# Shaping an antibody interface against a Flavobacterium toxin

The target, a toxin from Flavobacterium: MKYRITEAAYNDLSDIYLYTFQNWSENQASKYFESIIEEIQLFSENPEKAKPMPKVGADFFYFRALSHYVFFKKNRETIEVVRILHKMMDFSQHLE

The starting antibody Fv: VH: QVQLQESGPGLVKPSETLSLTCTVSGFISSKNFWHWVRQAPGKGLEWLGVIQSEGNTNYNTPFTSRLTISVDTSKNQFSLKLSSVTAADTAVYYCARARVGGIDHWGQGTLVTVSS VL: EIVLTQSPDFQSVTPKEKVTITCRASQSVGIFLHWYQQKPDQSPKLLIKHATTLVSGIPSRFSGSGSGTDFTLTINSLEAEDAATYYCQQSRGGPSTFGQGTKLEIK

Co-folded model of the target and the binder:
Amino acid sequence: MKYRITEAAYNDLSDIYLYTFQNWSENQASKYFESIIEEIQLFSENPEKAKPMPKVGADFFYFRALSHYVFFKKNRETIEVVRILHKMMDFSQHLE
Amino acid sequence: QVQLQESGPGLVKPSETLSLTCTVSGFISSKNFWHWVRQAPGKGLEWLGVIQSEGNTNYNTPFTSRLTISVDTSKNQFSLKLSSVTAADTAVYYCARARVGGIDHWGQGTLVTVSS
Amino acid sequence: EIVLTQSPDFQSVTPKEKVTITCRASQSVGIFLHWYQQKPDQSPKLLIKHATTLVSGIPSRFSGSGSGTDFTLTINSLEAEDAATYYCQQSRGGPSTFGQGTKLEIK
Repeated sequence: MKYRITEAAYNDLSDIYLYTFQNWSENQASKYFESIIEEIQLFSENPEKAKPMPKVGADFFYFRALSHYVFFKKNRETIEVVRILHKMMDFSQHLE
Repeated sequence: QVQLQESGPGLVKPSETLSLTCTVSGFISSKNFWHWVRQAPGKGLEWLGVIQSEGNTNYNTPFTSRLTISVDTSKNQFSLKLSSVTAADTAVYYCARARVGGIDHWGQGTLVTVSS
Repeated sequence: EIVLTQSPDFQSVTPKEKVTITCRASQSVGIFLHWYQQKPDQSPKLLIKHATTLVSGIPSRFSGSGSGTDFTLTINSLEAEDAATYYCQQSRGGPSTFGQGTKLEIK
């Protein structure tokens, strides 16, 4: 199964990269970014392992990647990553 | 939107210091990466180095002994000094901005010729 | 230093044809590879960031693929305005580097 990253989720990734770069290092920022992408790839192949979010919408799911949660909408052939939010955030205010 | 413009002398004598300033206009985020890239006539792009707004730098290995990049946030400027120049340093010099890896804004470029 | 090797160095191409340019890294750069277009007497322009992400405002005939060490830029129906030199650039930790460039000309 394939995945797609929405503009909103890509902006989340960019902010995570910049924060990690500024607080640790370029190498740590790159590793963190790559780790999130790898988890997205893995869940695109096994989307049944993700948890549902019925309060947000029937076809919305999430999983944890490092210190963040990845939120996606499941389609027939793809998962669509809609947001990537820090685990301490109130998700209801940030989801579409 | 970010706009960048290089300024400085177009002619530098061998063994002297090449000095350029990049003036950044428009809104400036403190979380940007400010690059210098050069291109010798008829040749490819060569990355020189980067500075963050808080002053952290990273230089391309061949230039670590000759290159200084600095930033003056109060003037929205960052600069390049390359010491002990030779004819091999003749190039178009670009200042540029990146936010996440890729360089998405470039200056016009300024030709610097090293000649006696 | 991570060396990026582009192929081919030069290609003369017919309009509306598909063009493929490759970039090979001497060691893994993950997805931290970017593609630029440079027309004569102009500054470079970012086309693709992070291997596959098309930059806003760039025509959809441009696409990028790959990760790790092997990357491809594809132009799916060349337009005359695409005659330019194309560069890959890696930004994975340490000093950044550019490939040597690929010049495309129109037949």

The site is a largely helical face of the toxin. One stretch presents Tyr10, Ser14, Tyr17, Leu18 and Phe21, mostly to the heavy chain, while another presents Asn27, Ser30, Phe33, Glu34 and Ile37 to the light chain. Antibody residues carry the prefix H: or L:, toxin residues carry none, and numbering is sequential along each chain.

Every structure here is modelled, and every verdict on binding is a prediction drawn from it, not a measurement. Each design adds a mutation to the incumbent, the best design so far, and replaces it only by outperforming it.

## The CDR1 loops and CDR-H3 on the helical face

H:S30T adds a methyl group to a CDR-H1 serine that has no stable contact with the toxin. The mutation is predicted to be neutral, and the starting design remains the incumbent. The threonine only grazes Leu18 and Gln22, probably too lightly to matter.

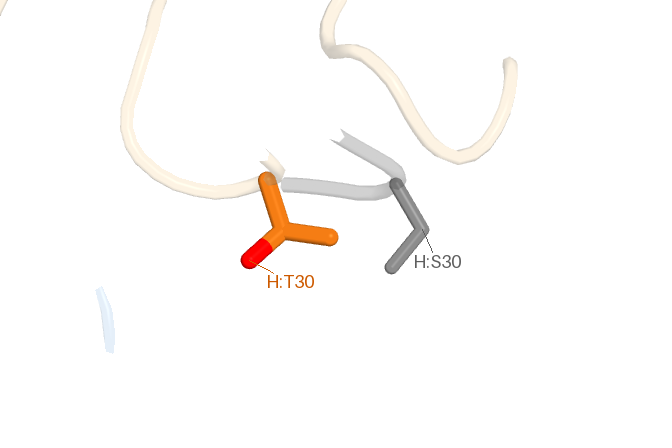
H:S30T, with the old side chain gray and the new one orange; toxin residues, blue in close-ups, are here too distant to be drawn. Throughout, dashed lines are the polar contacts of just the one model drawn; some don't hold up in repeat predictions, and the text doesn't count them.

L:F32V puts a small branched side chain in place of a CDR-L1 ring that lies against Ser30, Phe33 and Glu34. This design underperforms in silico. It yields no reliable model of the complex, but valine plausibly cannot cover the helical surface that the ring spans.

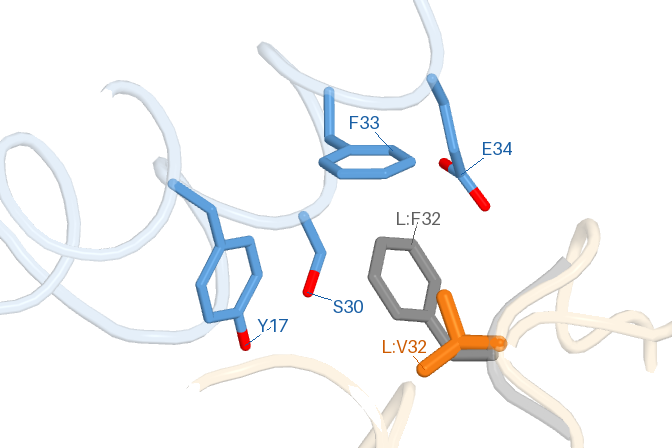
L:F32V laid onto the incumbent's pose, with toxin Tyr17, Ser30, Phe33 and Glu34.

In CDR-H3, H:V100G removes a side chain that rests on Ser14 and Tyr17. The change is predicted to impair binding, so valine stays. The variant's placement is uncertain; glycine may both empty a packed space and make the loop more flexible.

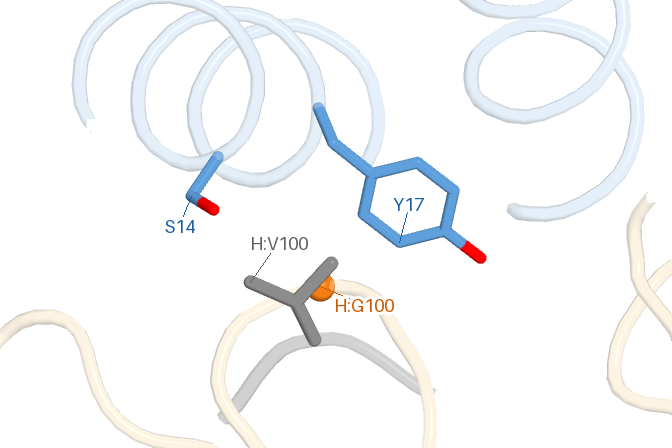
H:V100G beside toxin Ser14 and Tyr17.

H:K31L exchanges a CDR-H1 lysine, which contacts Leu18, for a purely hydrophobic residue. The mutation is predicted to be deleterious and is dropped. No dependable pose emerges, but the result suggests that lysine offers more than a nonpolar stem, perhaps its charge or reach.

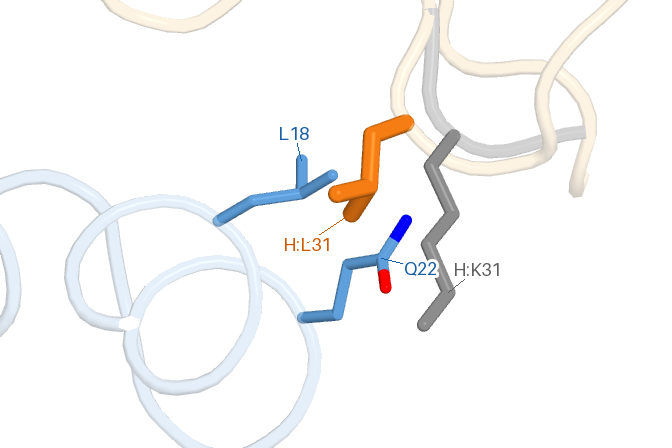
H:K31L laid onto the incumbent's pose, with toxin Leu18 and Gln22.

L:F32S substitutes a small polar residue for the ring that covers Ser30, Phe33 and Glu34. In silico it underperforms the incumbent, and its contacts cannot be assigned with confidence. Since both valine and serine fall short, the likely requirement is the size and flat surface of phenylalanine.

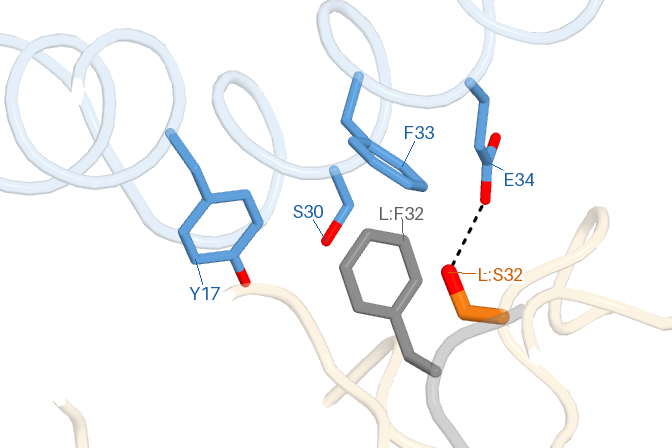
L:F32S with toxin Tyr17, Ser30, Phe33 and Glu34.

## CDR-L2 and the heavy-chain loops, from Tyr3 to Phe21

L:T53Q lengthens a polar CDR-L2 residue that makes no consistent contact with the toxin. It is predicted to be beneficial, and this design becomes the incumbent. The glutamine lies against Tyr3 on the toxin's N-terminal strand, although H:Phe33 loses its contact with Phe21. The longer side chain probably helps by bridging a gap that threonine cannot.

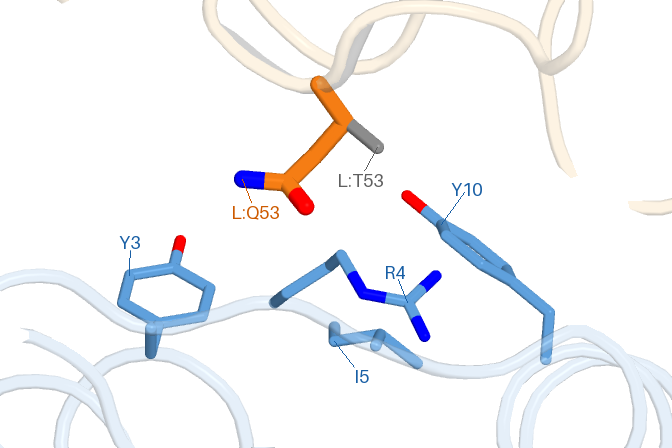
L:T53Q, with the old binder laid onto the new pose, near toxin Tyr3, Arg4, Ile5 and Tyr10.

H:V100I adds one carbon to the CDR-H3 valine, which in this incumbent touches Ser14, Tyr17 and Phe33. The design outperforms by a wide margin in silico and takes over, carrying H:V100I + L:T53Q.

Isoleucine keeps those contacts and also reaches Tyr10 and Leu13, which suggests that it fills a hydrophobic recess between the helices. That would explain the order at this position: glycine below valine, valine below isoleucine. Elsewhere, H:Phe33 regains Phe21, H:Arg99 meets Tyr10, and the L:Ile31 backbone forms a hydrogen bond to Glu34. The packing of H:Lys31 against Asp15 and the hydrogen bond from L:His50 to Tyr10 are lost.

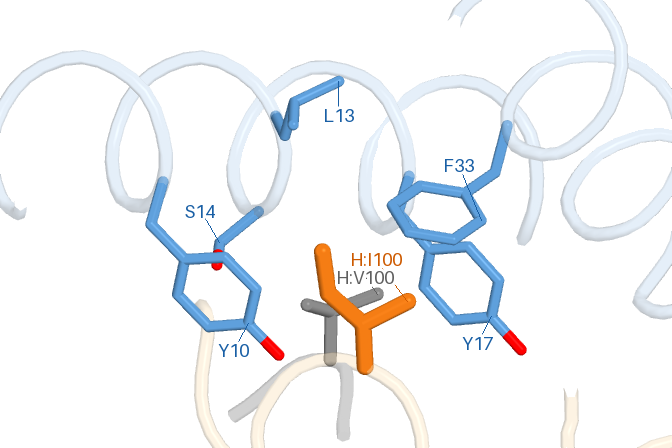
H:V100I among toxin Tyr10, Leu13, Ser14, Tyr17 and Phe33.

H:Q52N keeps the amide of a CDR-H2 residue that leans on Phe21, but shortens it by a methylene. Binding is predicted to be impaired, and glutamine is retained. Asparagine only brushes Phe21, and H:Phe33 loses touch with Leu18. Reach appears to matter here even when the functional group is unchanged.

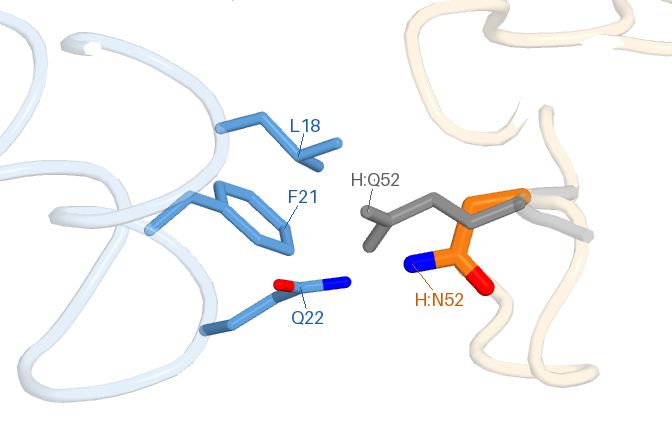
H:Q52N near toxin Leu18, Phe21 and Gln22.

L:Q53F places an aromatic ring where glutamine now both touches Tyr3 and hydrogen-bonds to it. The mutation is predicted to be strongly deleterious. There is no trustworthy pose to inspect, but a phenyl ring cannot replace the amide's hydrogen bond and may be too bulky beside the strand.

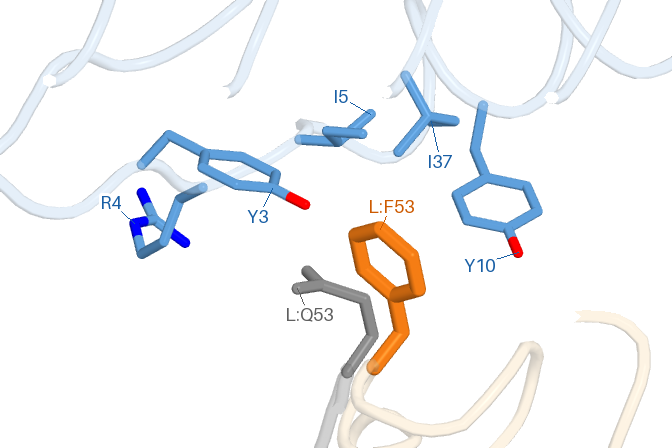
L:Q53F with toxin Tyr3, Arg4, Ile5, Tyr10 and Ile37.

H:R99K swaps one positive residue for another in CDR-H3. The arginine forms a salt bridge with Glu7, lies against Tyr10 and hydrogen-bonds to Asn11. The lysine design underperforms markedly in silico. It keeps the Tyr10 and Asn11 interactions and touches Ser14, but the Glu7 bridge disappears. The L:Ile31 backbone bond to Glu34 also goes, while H:Lys31 gains packing against Asp15. Arginine's broad guanidinium group probably engages Glu7 and Asn11 together in a way that a single amine cannot.

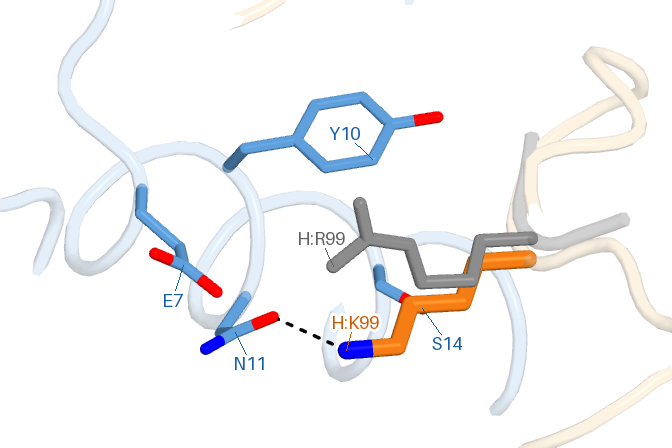
H:R99K with toxin Glu7, Tyr10, Asn11 and Ser14.

H:F33I makes an aliphatic residue of the CDR-H1 ring that spans Tyr17, Leu18 and Phe21. This is predicted to impair binding severely. Isoleucine holds only Leu18, and new packing of H:Lys31 against Asp15 and L:Phe32 against Tyr17 does not compensate. Hydrophobicity alone seems insufficient where a side chain must extend to the toxin's aromatic rings.

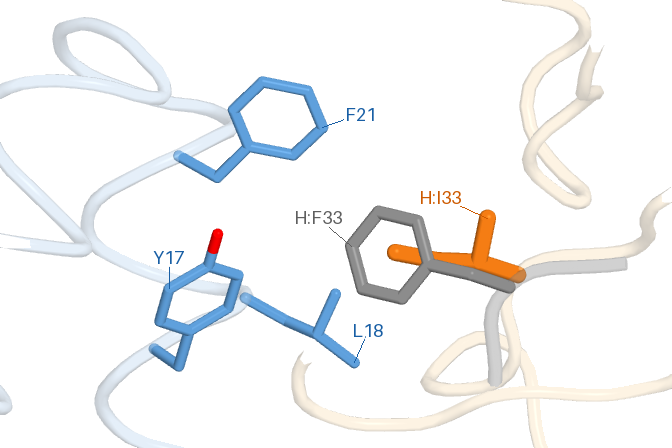
H:F33I facing toxin Tyr17, Leu18 and Phe21.

H:Q52W brings a large indole to the position where glutamine contacts Phe21. The predicted effect is neutral, so the incumbent stands. Tryptophan also rests on Phe21, and a hydrogen bond to Gln22 passes from H:Glu54 to H:Ser53. Taken with the asparagine result, this suggests that the residue needs to reach Phe21 but gains little from further bulk.

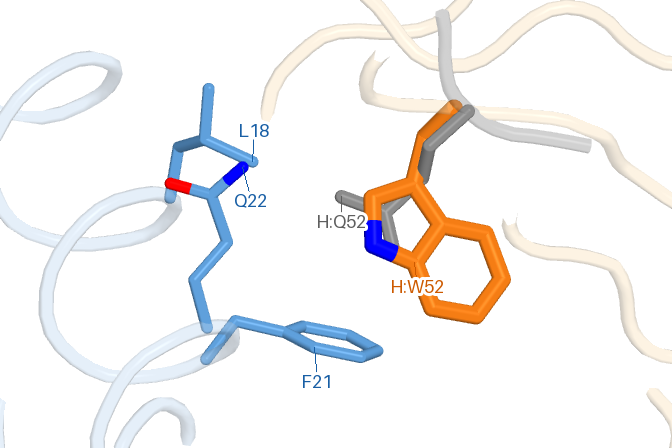
H:Q52W near toxin Leu18, Phe21 and Gln22.

## The polar rim at Asn27, Asp15 and Glu34

L:R92E reverses the charge of a CDR-L3 residue that hydrogen-bonds to Asn27 and touches Ser30. In silico, the design underperforms by a large margin. Glutamate merely skims Glu26, Asn27 and Ser30, and the hydrogen bond is gone. The shorter acidic side chain is probably also repelled by a surface bearing Glu26 and Glu34.

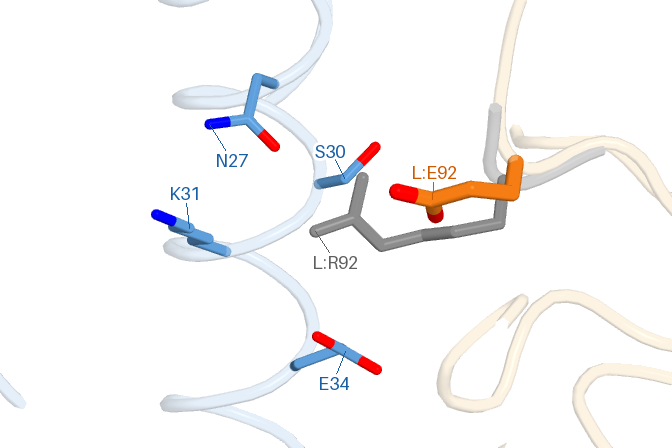
L:R92E with toxin Asn27, Ser30, Lys31 and Glu34.

H:K31Y introduces a phenol ring in place of the lysine, which in this incumbent forms a salt bridge with Asp15 as well as contacting Leu18. A strongly deleterious effect is predicted. The bound arrangement is unresolved, but tyrosine, like leucine earlier, lacks a positive charge to pair with Asp15, which may account for the loss.

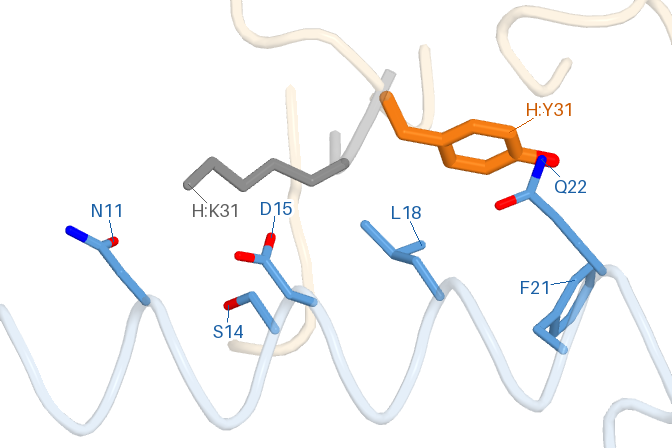
H:K31Y with toxin Asn11, Ser14, Asp15, Leu18, Phe21 and Gln22.

H:K31H presents an imidazole to the lysine's partners, Asp15 and Leu18. It is predicted to impair binding greatly, and lysine stays. Histidine does touch Ser14, Asp15 and Leu18, but it makes a hydrogen bond to Asp15 in place of the salt bridge. H:Arg99 also loses Tyr10, and the L:Ile31 backbone loses its bond to Glu34. Because histidine is mostly uncharged at neutral pH, all the replacements at this position are consistent with a need for positive charge.

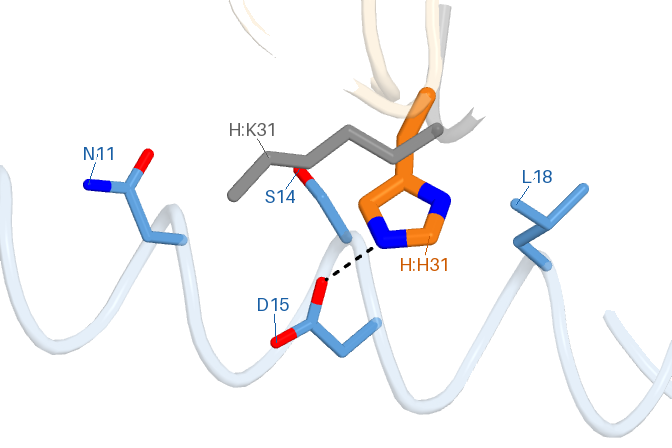
H:K31H with toxin Asn11, Ser14, Asp15 and Leu18.

L:I31L moves the branch point of a CDR-L1 residue that contacts Phe33, Glu34 and Ile37 and bonds to Glu34 through its backbone. The mutation is predicted to be neutral and is not kept. Leucine retains the Glu34 and Ile37 interactions but gives up Phe33, while L:Phe32 gains Tyr17 and L:His50 recovers its hydrogen bond to Tyr10. These changes may roughly cancel.

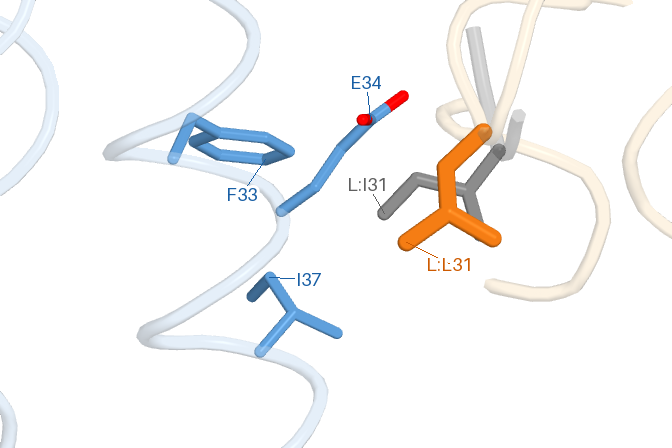
L:I31L beside toxin Phe33, Glu34 and Ile37.

L:I31H puts a polar ring in place of the same isoleucine, against Phe33, Glu34 and Ile37. It is predicted to improve binding and becomes the incumbent. Histidine keeps the backbone bond and the packing against Glu34 and Ile37, loses Phe33, and adds a side-chain hydrogen bond to Glu34.

Nearby, L:Gln53 shifts its Tyr3 hydrogen bond to that residue's backbone, and L:Phe32 loses Glu34; across the interface, H:Phe33 loses Leu18. L:Phe32 again gains Tyr17 and L:His50 again bonds to Tyr10. Since those gains also accompany the neutral leucine, the direct bond to Glu34 is a likelier source of the advantage, perhaps helped by the shift at L:Gln53.

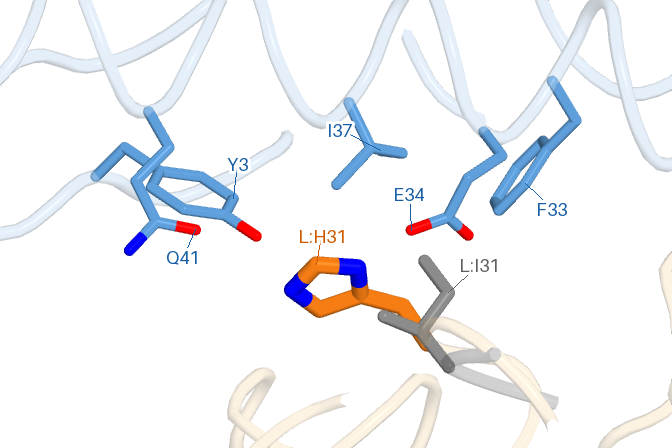
L:I31H with toxin Tyr3, Phe33, Glu34, Ile37 and Gln41.

## The interface as a whole

The best design carries H:V100I + L:I31H + L:T53Q. It far outperforms the start in silico, and its interface is modelled with confidence.

Its sequence: VH: QVQLQESGPGLVKPSETLSLTCTVSGFISSKNFWHWVRQAPGKGLEWLGVIQSEGNTNYNTPFTSRLTISVDTSKNQFSLKLSSVTAADTAVYYCARARIGGIDHWGQGTLVTVSS VL: EIVLTQSPDFQSVTPKEKVTITCRASQSVGHFLHWYQQKPDQSPKLLIKHATQLVSGIPSRFSGSGSGTDFTLTINSLEAEDAATYYCQQSRGGPSTFGQGTKLEIK

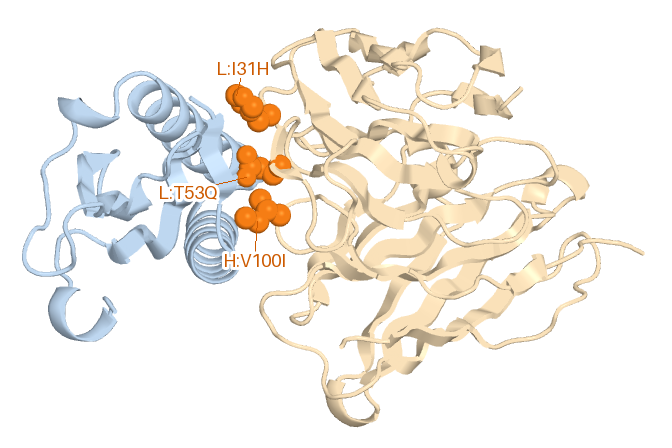
The final complex, with the toxin pale blue, the antibody pale orange and the side chains that differ from the start as orange spheres.

At the centre of this site, the predictions favor close hydrophobic packing. H:Ile100 fits among Tyr10, Leu13, Ser14, Tyr17 and Phe33. Aromatic rings flank it, with H:Phe33 on Tyr17 and Phe21 and L:Phe32 on Tyr17, Ser30 and Phe33. L:Lys49 and L:His50 also contact Tyr10, although no design tests them.

Around this core, they favor long, positively charged side chains: H:Arg99 for Glu7 and Asn11, H:Lys31 for Asp15, and L:Arg92 for Asn27 and its acidic surroundings. They also favor polar groups that reach a hydrogen-bond partner, as L:His31 does with Glu34 and L:Gln53 with the backbone of Tyr3 and Ile5. Threonine in place of H:Ser30 and tryptophan in place of H:Gln52 are tolerated without predicted gain.

The changes to avoid, on this evidence, are shrinking the core residues, shortening H:Gln52, replacing the amide of L:Gln53 with a nonpolar ring, and removing or reversing the positive charges at the rim. Even lysine for H:Arg99 is disfavored, so a charge probably needs the right geometry as well as the right sign.